Engineer: The target is a SUKH superfamily protein from Streptomycetaceae.

Target sequence: MTDLSSIAAFLGRPAPVDDADAYEELEGKWGLRLPEDFKDLTLAYGDQSIAGYLTIFGPELYRDGHPESMREALERSRWIPHPILPSAGGMLHWGHTPYSDQLFLVPRPDGRWTVSAWVLTHAEWIDYELTCVEWLRAALAEEVAAEWLPAWEGNFDLD

Starting minibinder: MIKRKIVDLDIEDFKHLLDLSEFRYKFYSKHFGGKKKFKKHYEEFLKNLKKIKKKLLKKLKRR

In silico complex, binder last:
Amino acid sequence: MTDLSSIAAFLGRPAPVDDADAYEELEGKWGLRLPEDFKDLTLAYGDQSIAGYLTIFGPELYRDGHPESMREALERSRWIPHPILPSAGGMLHWGHTPYSDQLFLVPRPDGRWTVSAWVLTHAEWIDYELTCVEWLRAALAEEVAAEWLPAWEGNFDLD
Amino acid sequence: MIKRKIVDLDIEDFKHLLDLSEFRYKFYSKHFGGKKKFKKHYEEFLKNLKKIKKKLLKKLKRR
Repeated sequence: MTDLSSIAAFLGRPAPVDDADAYEELEGKWGLRLPEDFKDLTLAYGDQSIAGYLTIFGPELYRDGHPESMREALERSRWIPHPILPSAGGMLHWGHTPYSDQLFLVPRPDGRWTVSAWVLTHAEWIDYELTCVEWLRAALAEEVAAEWLPAWEGNFDLD
Repeated sequence: MIKRKIVDLDIEDFKHLLDLSEFRYKFYSKHFGGKKKFKKHYEEFLKNLKKIKKKLLKKLKRR
């Protein structure tokens, strides 16, 4: 039931969702439920890169083990302040850029999952205190992350 | 509210970043039709790594 109309205003109407169980196997393997807004967002727009730059992971990339292949190396990095799922209590790695910037969703005590980013250019960890849908809308609108994401200039092509 | 924390990288962190970055470059090259789409971005990425390396080398020479 996640309202994606604010995202669709930039990225266009998503293809119809035909796999409501897309994350069931992953959730079973990890022993937890992923946030519903994340699952809805990435079923609609994940496994693609916005403007050939910002990659958002979706069911296919998780199934192929792409974020898992980086997990141990990222967890050992001094710039990563939390464990990464499926590590217990970990944050969700959900995207990256060609510049090695990384997107995470950090679970909060109140049950929300909020966006944090590692930004290579400034060697900087950033906590946005926004949900993934809130953050993506704001980033596409250049209200956040404009200092490390490209100026979109109307190019919201999905690859 | 946006909170930011700058991390003071050392030479081992730089080596680790380089390894992770090569993995990511291979992903983008493979999935997005090759280097032409990413040539500009990749060149800027290498420039950023070079800047980080220079800062780390200056830090070591001051010791």

Analyst: All structures and changes in binding here are computed, and none is confirmed by measurement.

Engineer: What does I6->L do in the binder's strand?

Analyst: I6 only grazes target H122, A123 and E124, yet the mutant is predicted to bind worse and cannot be placed confidently. Isoleucine's branching suits strands better than leucine's, which may matter here.

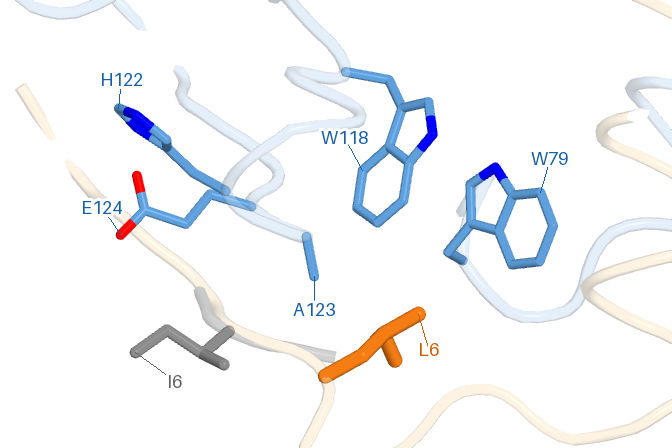
I6->L near target H122, A123 and E124, with the old side chain gray, the new one orange and target residues blue. These views use one predicted model apiece and draw its polar contacts as dashes; the discussion ignores those that don't recur across predictions.

Engineer: And S21->A, in the binder's first helix?

Analyst: S21 hydrogen-bonds to target S100. The mutation is predicted to be neutral. Alanine makes no lasting contact, and other contacts shift both ways, so that bond looks dispensable.

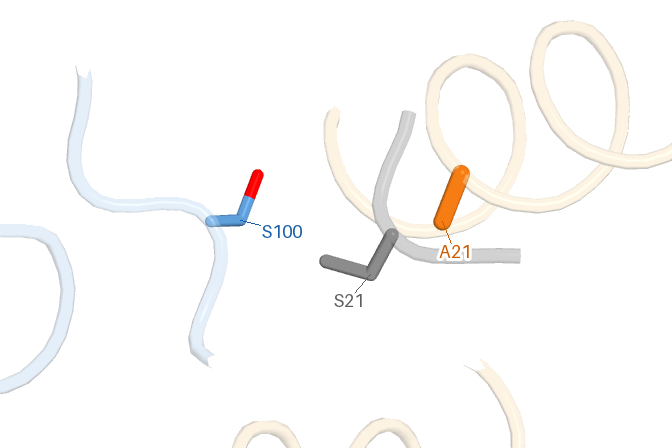
S21->A beside target S100.

Engineer: What about K40->Q in the second helix?

Analyst: K40 has no consistent partner on the target. Glutamine is expected to hurt, and leaves the pose uncertain. The contacts don't explain why.

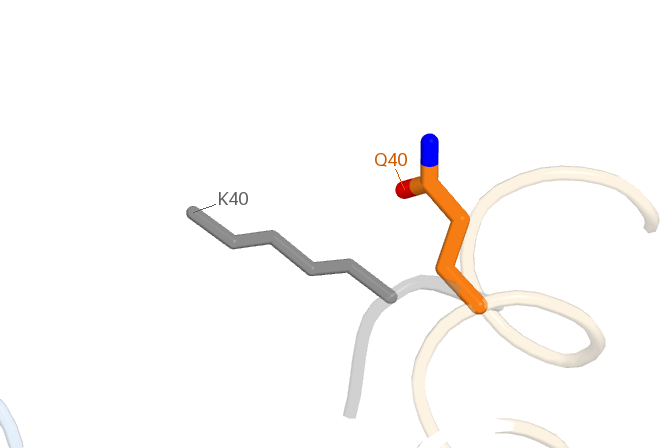
K40->Q laid onto the earlier pose, with no target residue close enough to draw.

Engineer: How does V7->L + R24->K + E44->L + F45->N fare?

Analyst: Binder V7 rests on target W79 and W118 and pairs backbones with A123. R24 lies against target H96 and S100, hydrogen-bonding to the latter. E44 and F45 both touch target Y99, and F45 also reaches L120. The combination underperforms in silico, with no reliable pose. Several contact sites change at once, so blame can't be assigned.

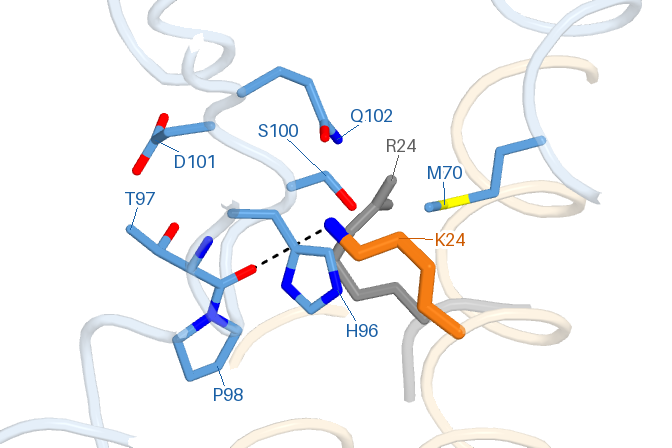
R24->K among target M70, H96, P98 and S100.

Engineer: What happens with I2->E, near the binder's N-terminus?

Analyst: I2 leans on target Y128. Glutamate is predicted to be damaging, and no dependable pose emerges. It probably sacrifices a hydrophobic contact while bringing negative charge near target D127 and E129.

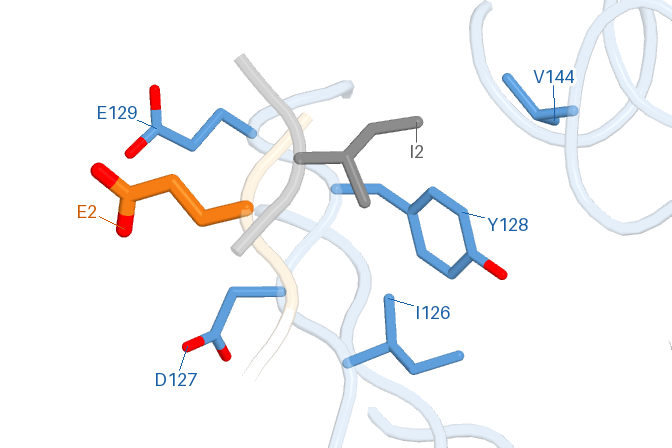
I2->E laid onto the earlier pose, near target D127, Y128 and E129.

Engineer: And R24->I alone?

Analyst: The arginine, in the first helix, meets target H96 and hydrogen-bonds to S100. This mutant is predicted to bind far better and becomes the working design. Isoleucine gives up the hydrogen bond, still touches both residues and adds target M70. The site seems to prefer a compact hydrophobic group to a long charged one that is costly to bury.

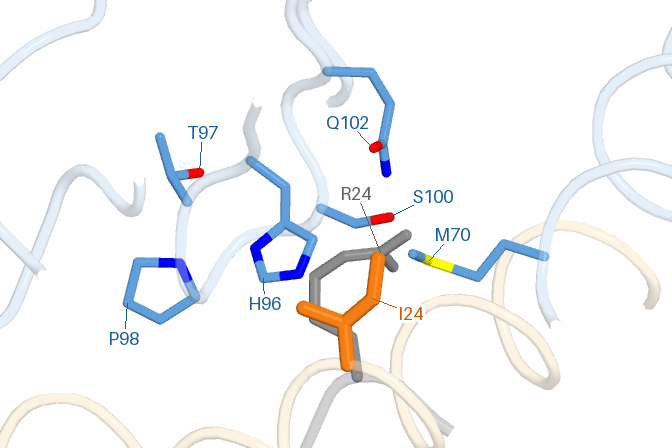
R24->I beside target M70, H96 and S100.

Engineer: With I24 in place, what does K5->R do?

Analyst: Binder K5 pairs its backbone with target W125. The swap is predicted to be tolerated, with no gain, so lysine stays. Arginine keeps the pairing and adds side-chain contact with W125, suggesting the backbone bond is what counts.

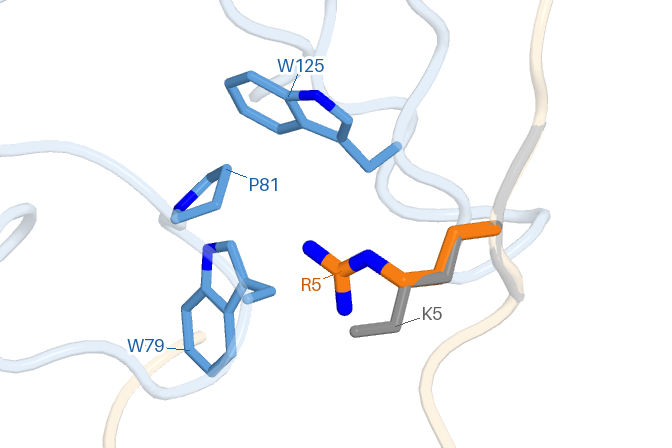
K5->R beside target W125.

Engineer: How about F27->M?

Analyst: From the first helix, F27 nestles against target T55, L61, H66 and H96. Methionine is predicted to be deleterious. It retains only L61 and H66, and binder F23 and F32 lose contacts too. A flexible chain probably fills this hollow less well than a broad, rigid ring.

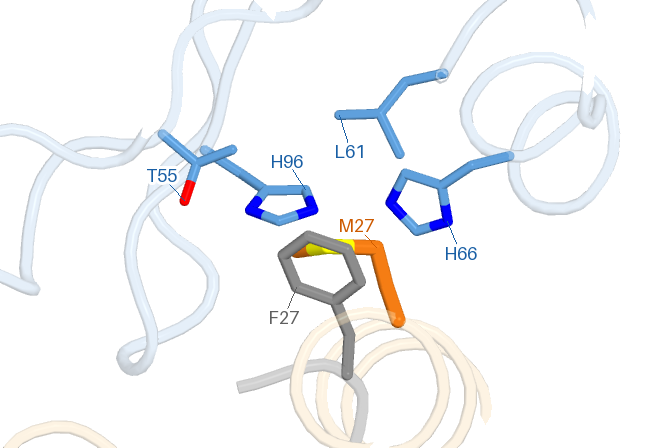
F27->M among target T55, L61, H66 and H96.

Engineer: What about R4->Y in the strand?

Analyst: R4 lies along target E124 and I126 and forms salt bridges with E124 and E147. The mutant is predicted to bind worse. Tyrosine touches only I126, and losing the polar links to that acidic patch is the likely cost.

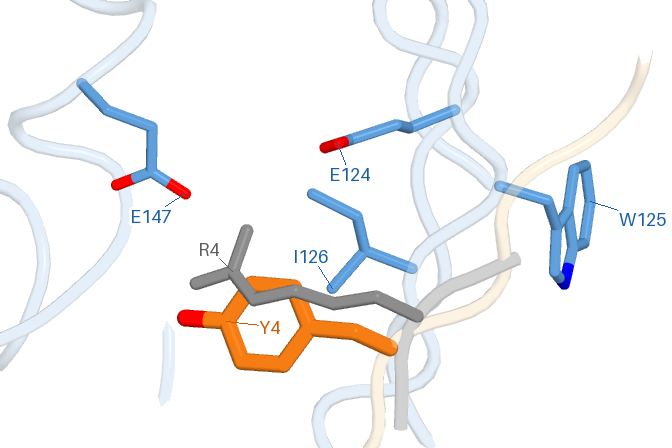
R4->Y near target E124, I126 and E147.

Engineer: And I6->R + L9->V + I24->R + H41->Q?

Analyst: Binder I6 brushes target H122 through E124, and L9 sits on target W79, W118 and A123. I24 contacts target M70, H96 and S100, while H41 hydrogen-bonds to target Y99. Together the mutations are expected to hurt badly, and the pose becomes unreliable. Undoing the earlier gain at position 24 plausibly contributes, though the other three may as well.

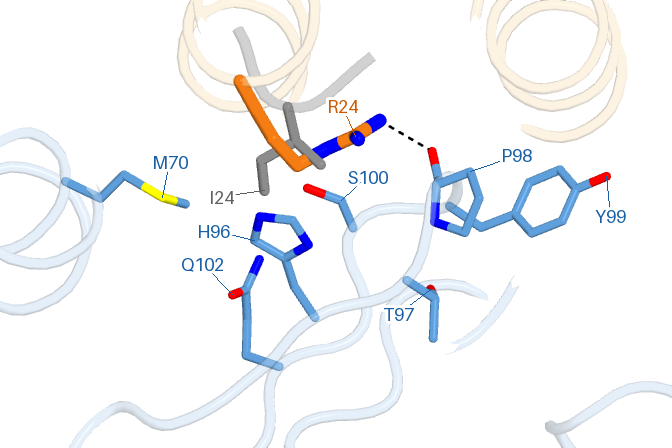
I24->R near target M70, H96 and S100.

Engineer: What does Y25->E do in the first helix?

Analyst: Y25 makes no steady contact with the target. The mutation is predicted to be neutral and isn't kept. Glutamate finds no partner either, which may explain the indifference.

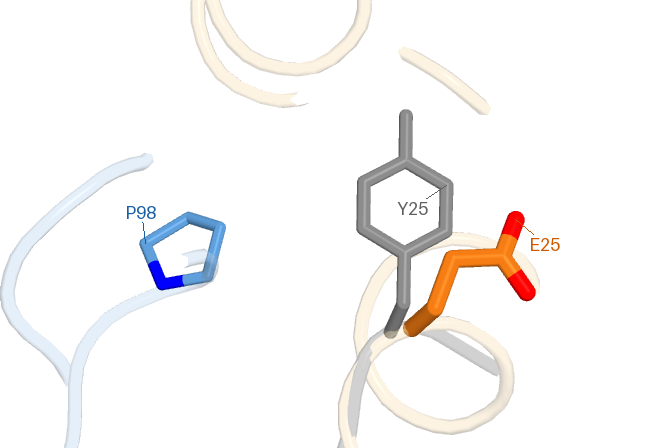
Y25->E with target P98.

Engineer: What about L9->F + H16->I + L17->A + Y28->H?

Analyst: Binder L9, H16 and L17 all touch target W79. H16 also hydrogen-bonds to target A73 and S77, and L17 reaches L120. Y28 lies against target Y53 and H96 through P98, hydrogen-bonding to Y53, T55 and H96.

This mutant underperforms the working design in silico. F9 and A17 touch target L120, I16 meets A73, R76 and S77, and all three leave W79. H28 keeps only target P98. Losing the tyrosine's network and the tryptophan packing could both matter, but neither is isolated.

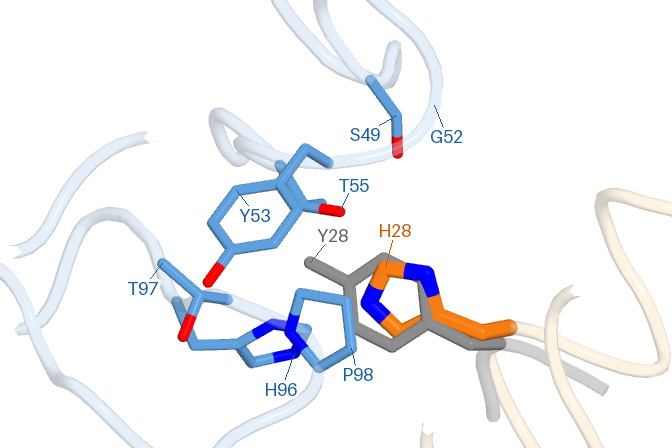
Y28->H near target Y53, T55, H96 and P98.

Engineer: And H16->Q alone?

Analyst: In the first helix, H16 touches target A73, S77 and W79, with hydrogen bonds to the first two. Glutamine is predicted to leave binding about the same, so histidine stays. The new side chain merely skims target R76, S77 and W79, implying those bonds contribute little.

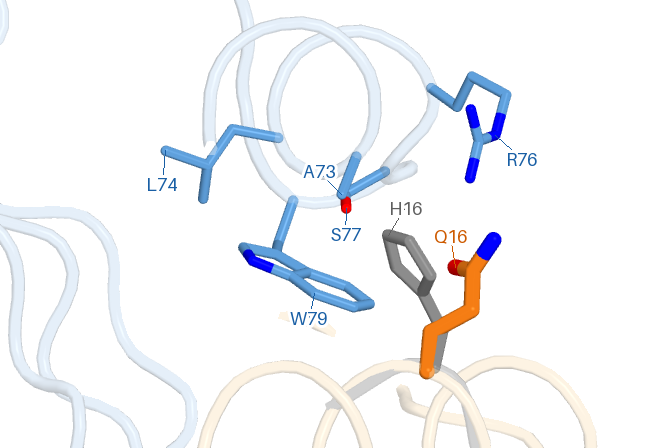
H16->Q near target A73, R76, S77 and W79.

Engineer: How does F45->Y fare in the second helix?

Analyst: F45 rests against target Y99. Tyrosine is predicted to be tolerated without advantage, and is not carried forward. It makes the same contact, and its hydroxyl apparently adds nothing.

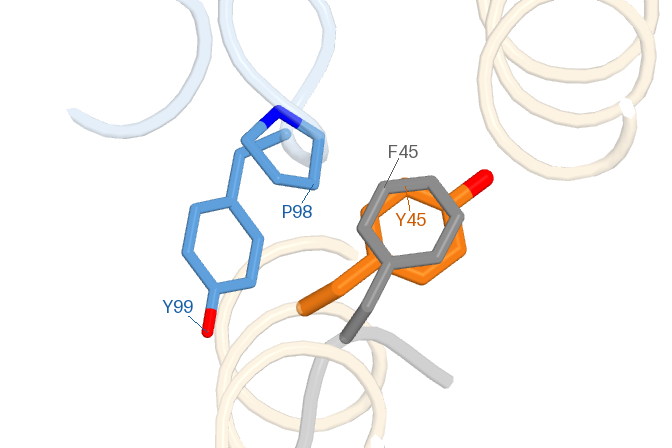
F45->Y beside target P98 and Y99.

Engineer: And L49->F, further along that helix?

Analyst: L49 only just reaches target L120. The predicted effect is neutral, so leucine remains. The ring finds no stable contact, suggesting this position is peripheral.

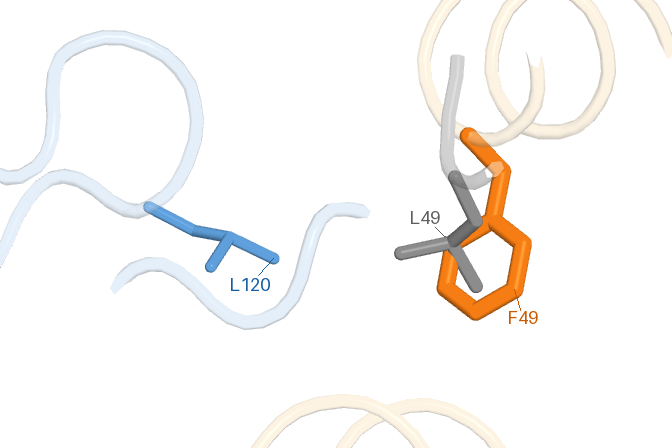
L49->F near target L120.

Engineer: What happens with V7->E, just past the strand?

Analyst: V7 sits against target W79 and W118, with its backbone bonded to A123. Glutamate is expected to hurt. It holds none of these contacts, binder I2 leaves target Y128, and binder K3 loses its pairing with target D127. A charge facing two tryptophans probably unseats the strand.

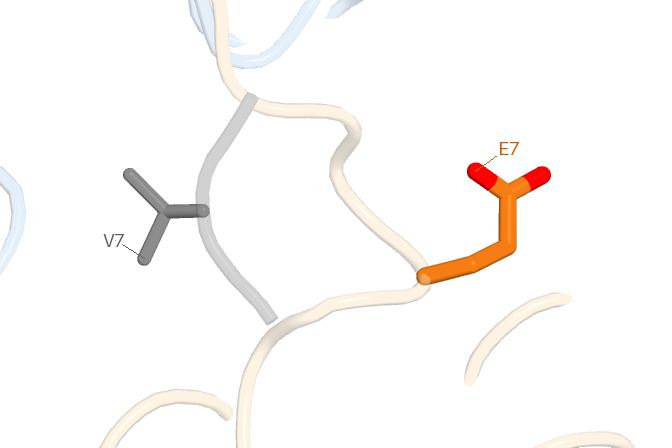
V7->E with the old binder laid onto the new pose and no target residue close enough to draw.

Engineer: What about F45->H?

Analyst: The phenylalanine's partner is target Y99. Histidine is predicted to be beneficial, and joins I24 in the working design. It touches the same tyrosine, so the contacts don't account for the gain. A smaller, more polar ring may suit this spot better than phenylalanine or tyrosine.

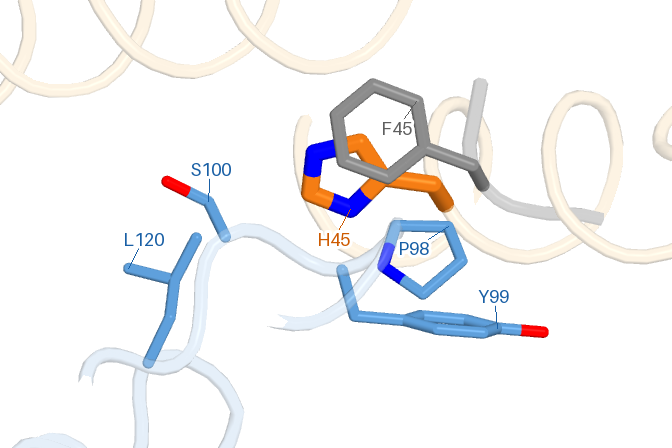
F45->H near target P98, Y99 and L120.

Engineer: And K3->E + H16->I + H41->Y + Y42->F on top of that?

Analyst: Binder K3 pairs backbones with target D127, and H16 now touches only target W79. H41 contacts target Y53 and Y99, hydrogen-bonding to Y99, while Y42 has no regular partner. The mutant outperforms in silico, and all four mutations enter the working design.

I16 spreads over target A73, R76, S77 and W79. Y41 loses the hydrogen bond but adds target P98, and F42 stays out of contact. E3 keeps the pairing despite sitting near the like charges of target D127 and E129. Broader packing may explain the gain, but no single mutation can be credited, and I16 also appeared in a mutant that fared worse.

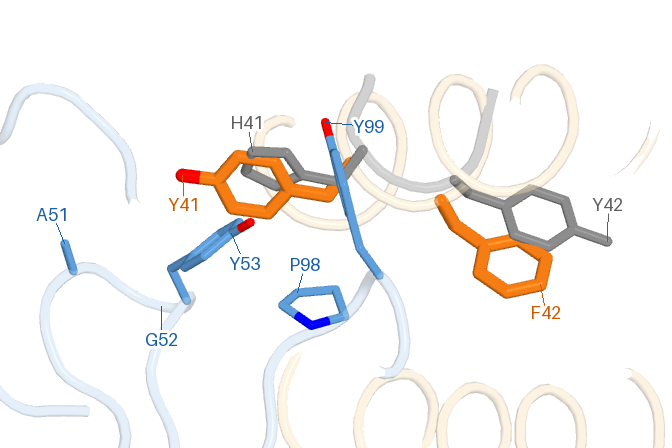
H41->Y + Y42->F near target Y53, P98 and Y99.

Engineer: What does R4->H do?

Analyst: R4 lies on target E124 and I126, forms salt bridges with E124 and E147, and hydrogen-bonds to the backbone of A145. Histidine is predicted to be neutral, so arginine stays. H4 still touches E124 and I126 and hydrogen-bonds to E124. Tyrosine lacked that link, so a polar bond to E124 may matter more than a full charge.

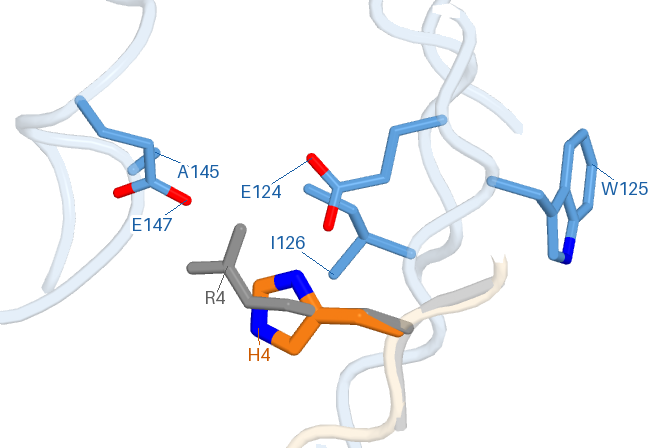
R4->H near target E124, I126, A145 and E147.

Engineer: Which design comes out best overall?

Analyst: The one carrying K3->E + H16->I + R24->I + H41->Y + Y42->F + F45->H. It is predicted to bind far better than the start, with a confidently modelled interface.

Final sequence: MIERKIVDLDIEDFKILLDLSEFIYKFYSKHFGGKKKFKKYFEEHLKNLKKIKKKLLKKLKRR

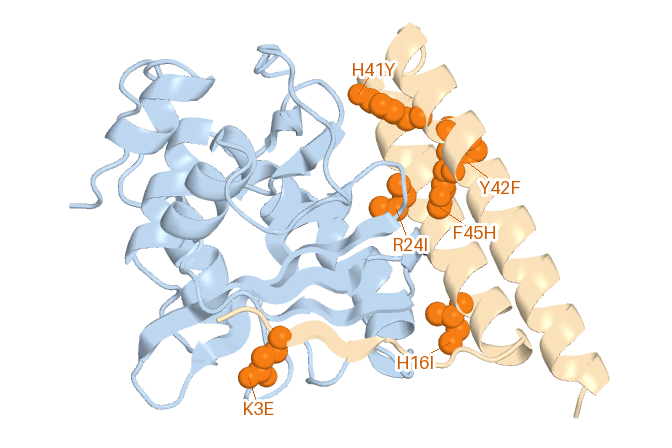
The final complex, with the target pale blue, the binder pale orange and side chains that differ from the start as orange spheres.

Engineer: So what does this target want from a binder?

Analyst: The predictions favor a strand paired with target A123, W125 and D127. Around it, binder position 2 suits a hydrophobe against target Y128, position 4 a polar partner for target E124, and position 6 its isoleucine. Binder V7, L9, I16 and L17 supply nonpolar cover for target W79.

In the first helix, they favor a compact hydrophobe at 24 near target H96 and S100, phenylalanine at 27, and probably tyrosine at 28 for its hydrogen bonds. In the second, rings at 41 and 45 meet target Y99, with histidine preferred at 45. Binder positions 5, 21, 25 and 49 accept the substitutions tried.

The predictions argue against glutamate at binder positions 2 or 7, tyrosine at 4, arginine at 24 and methionine at 27. They also caution against assuming that a residue with little contact, such as binder I6 or K40, is free to change.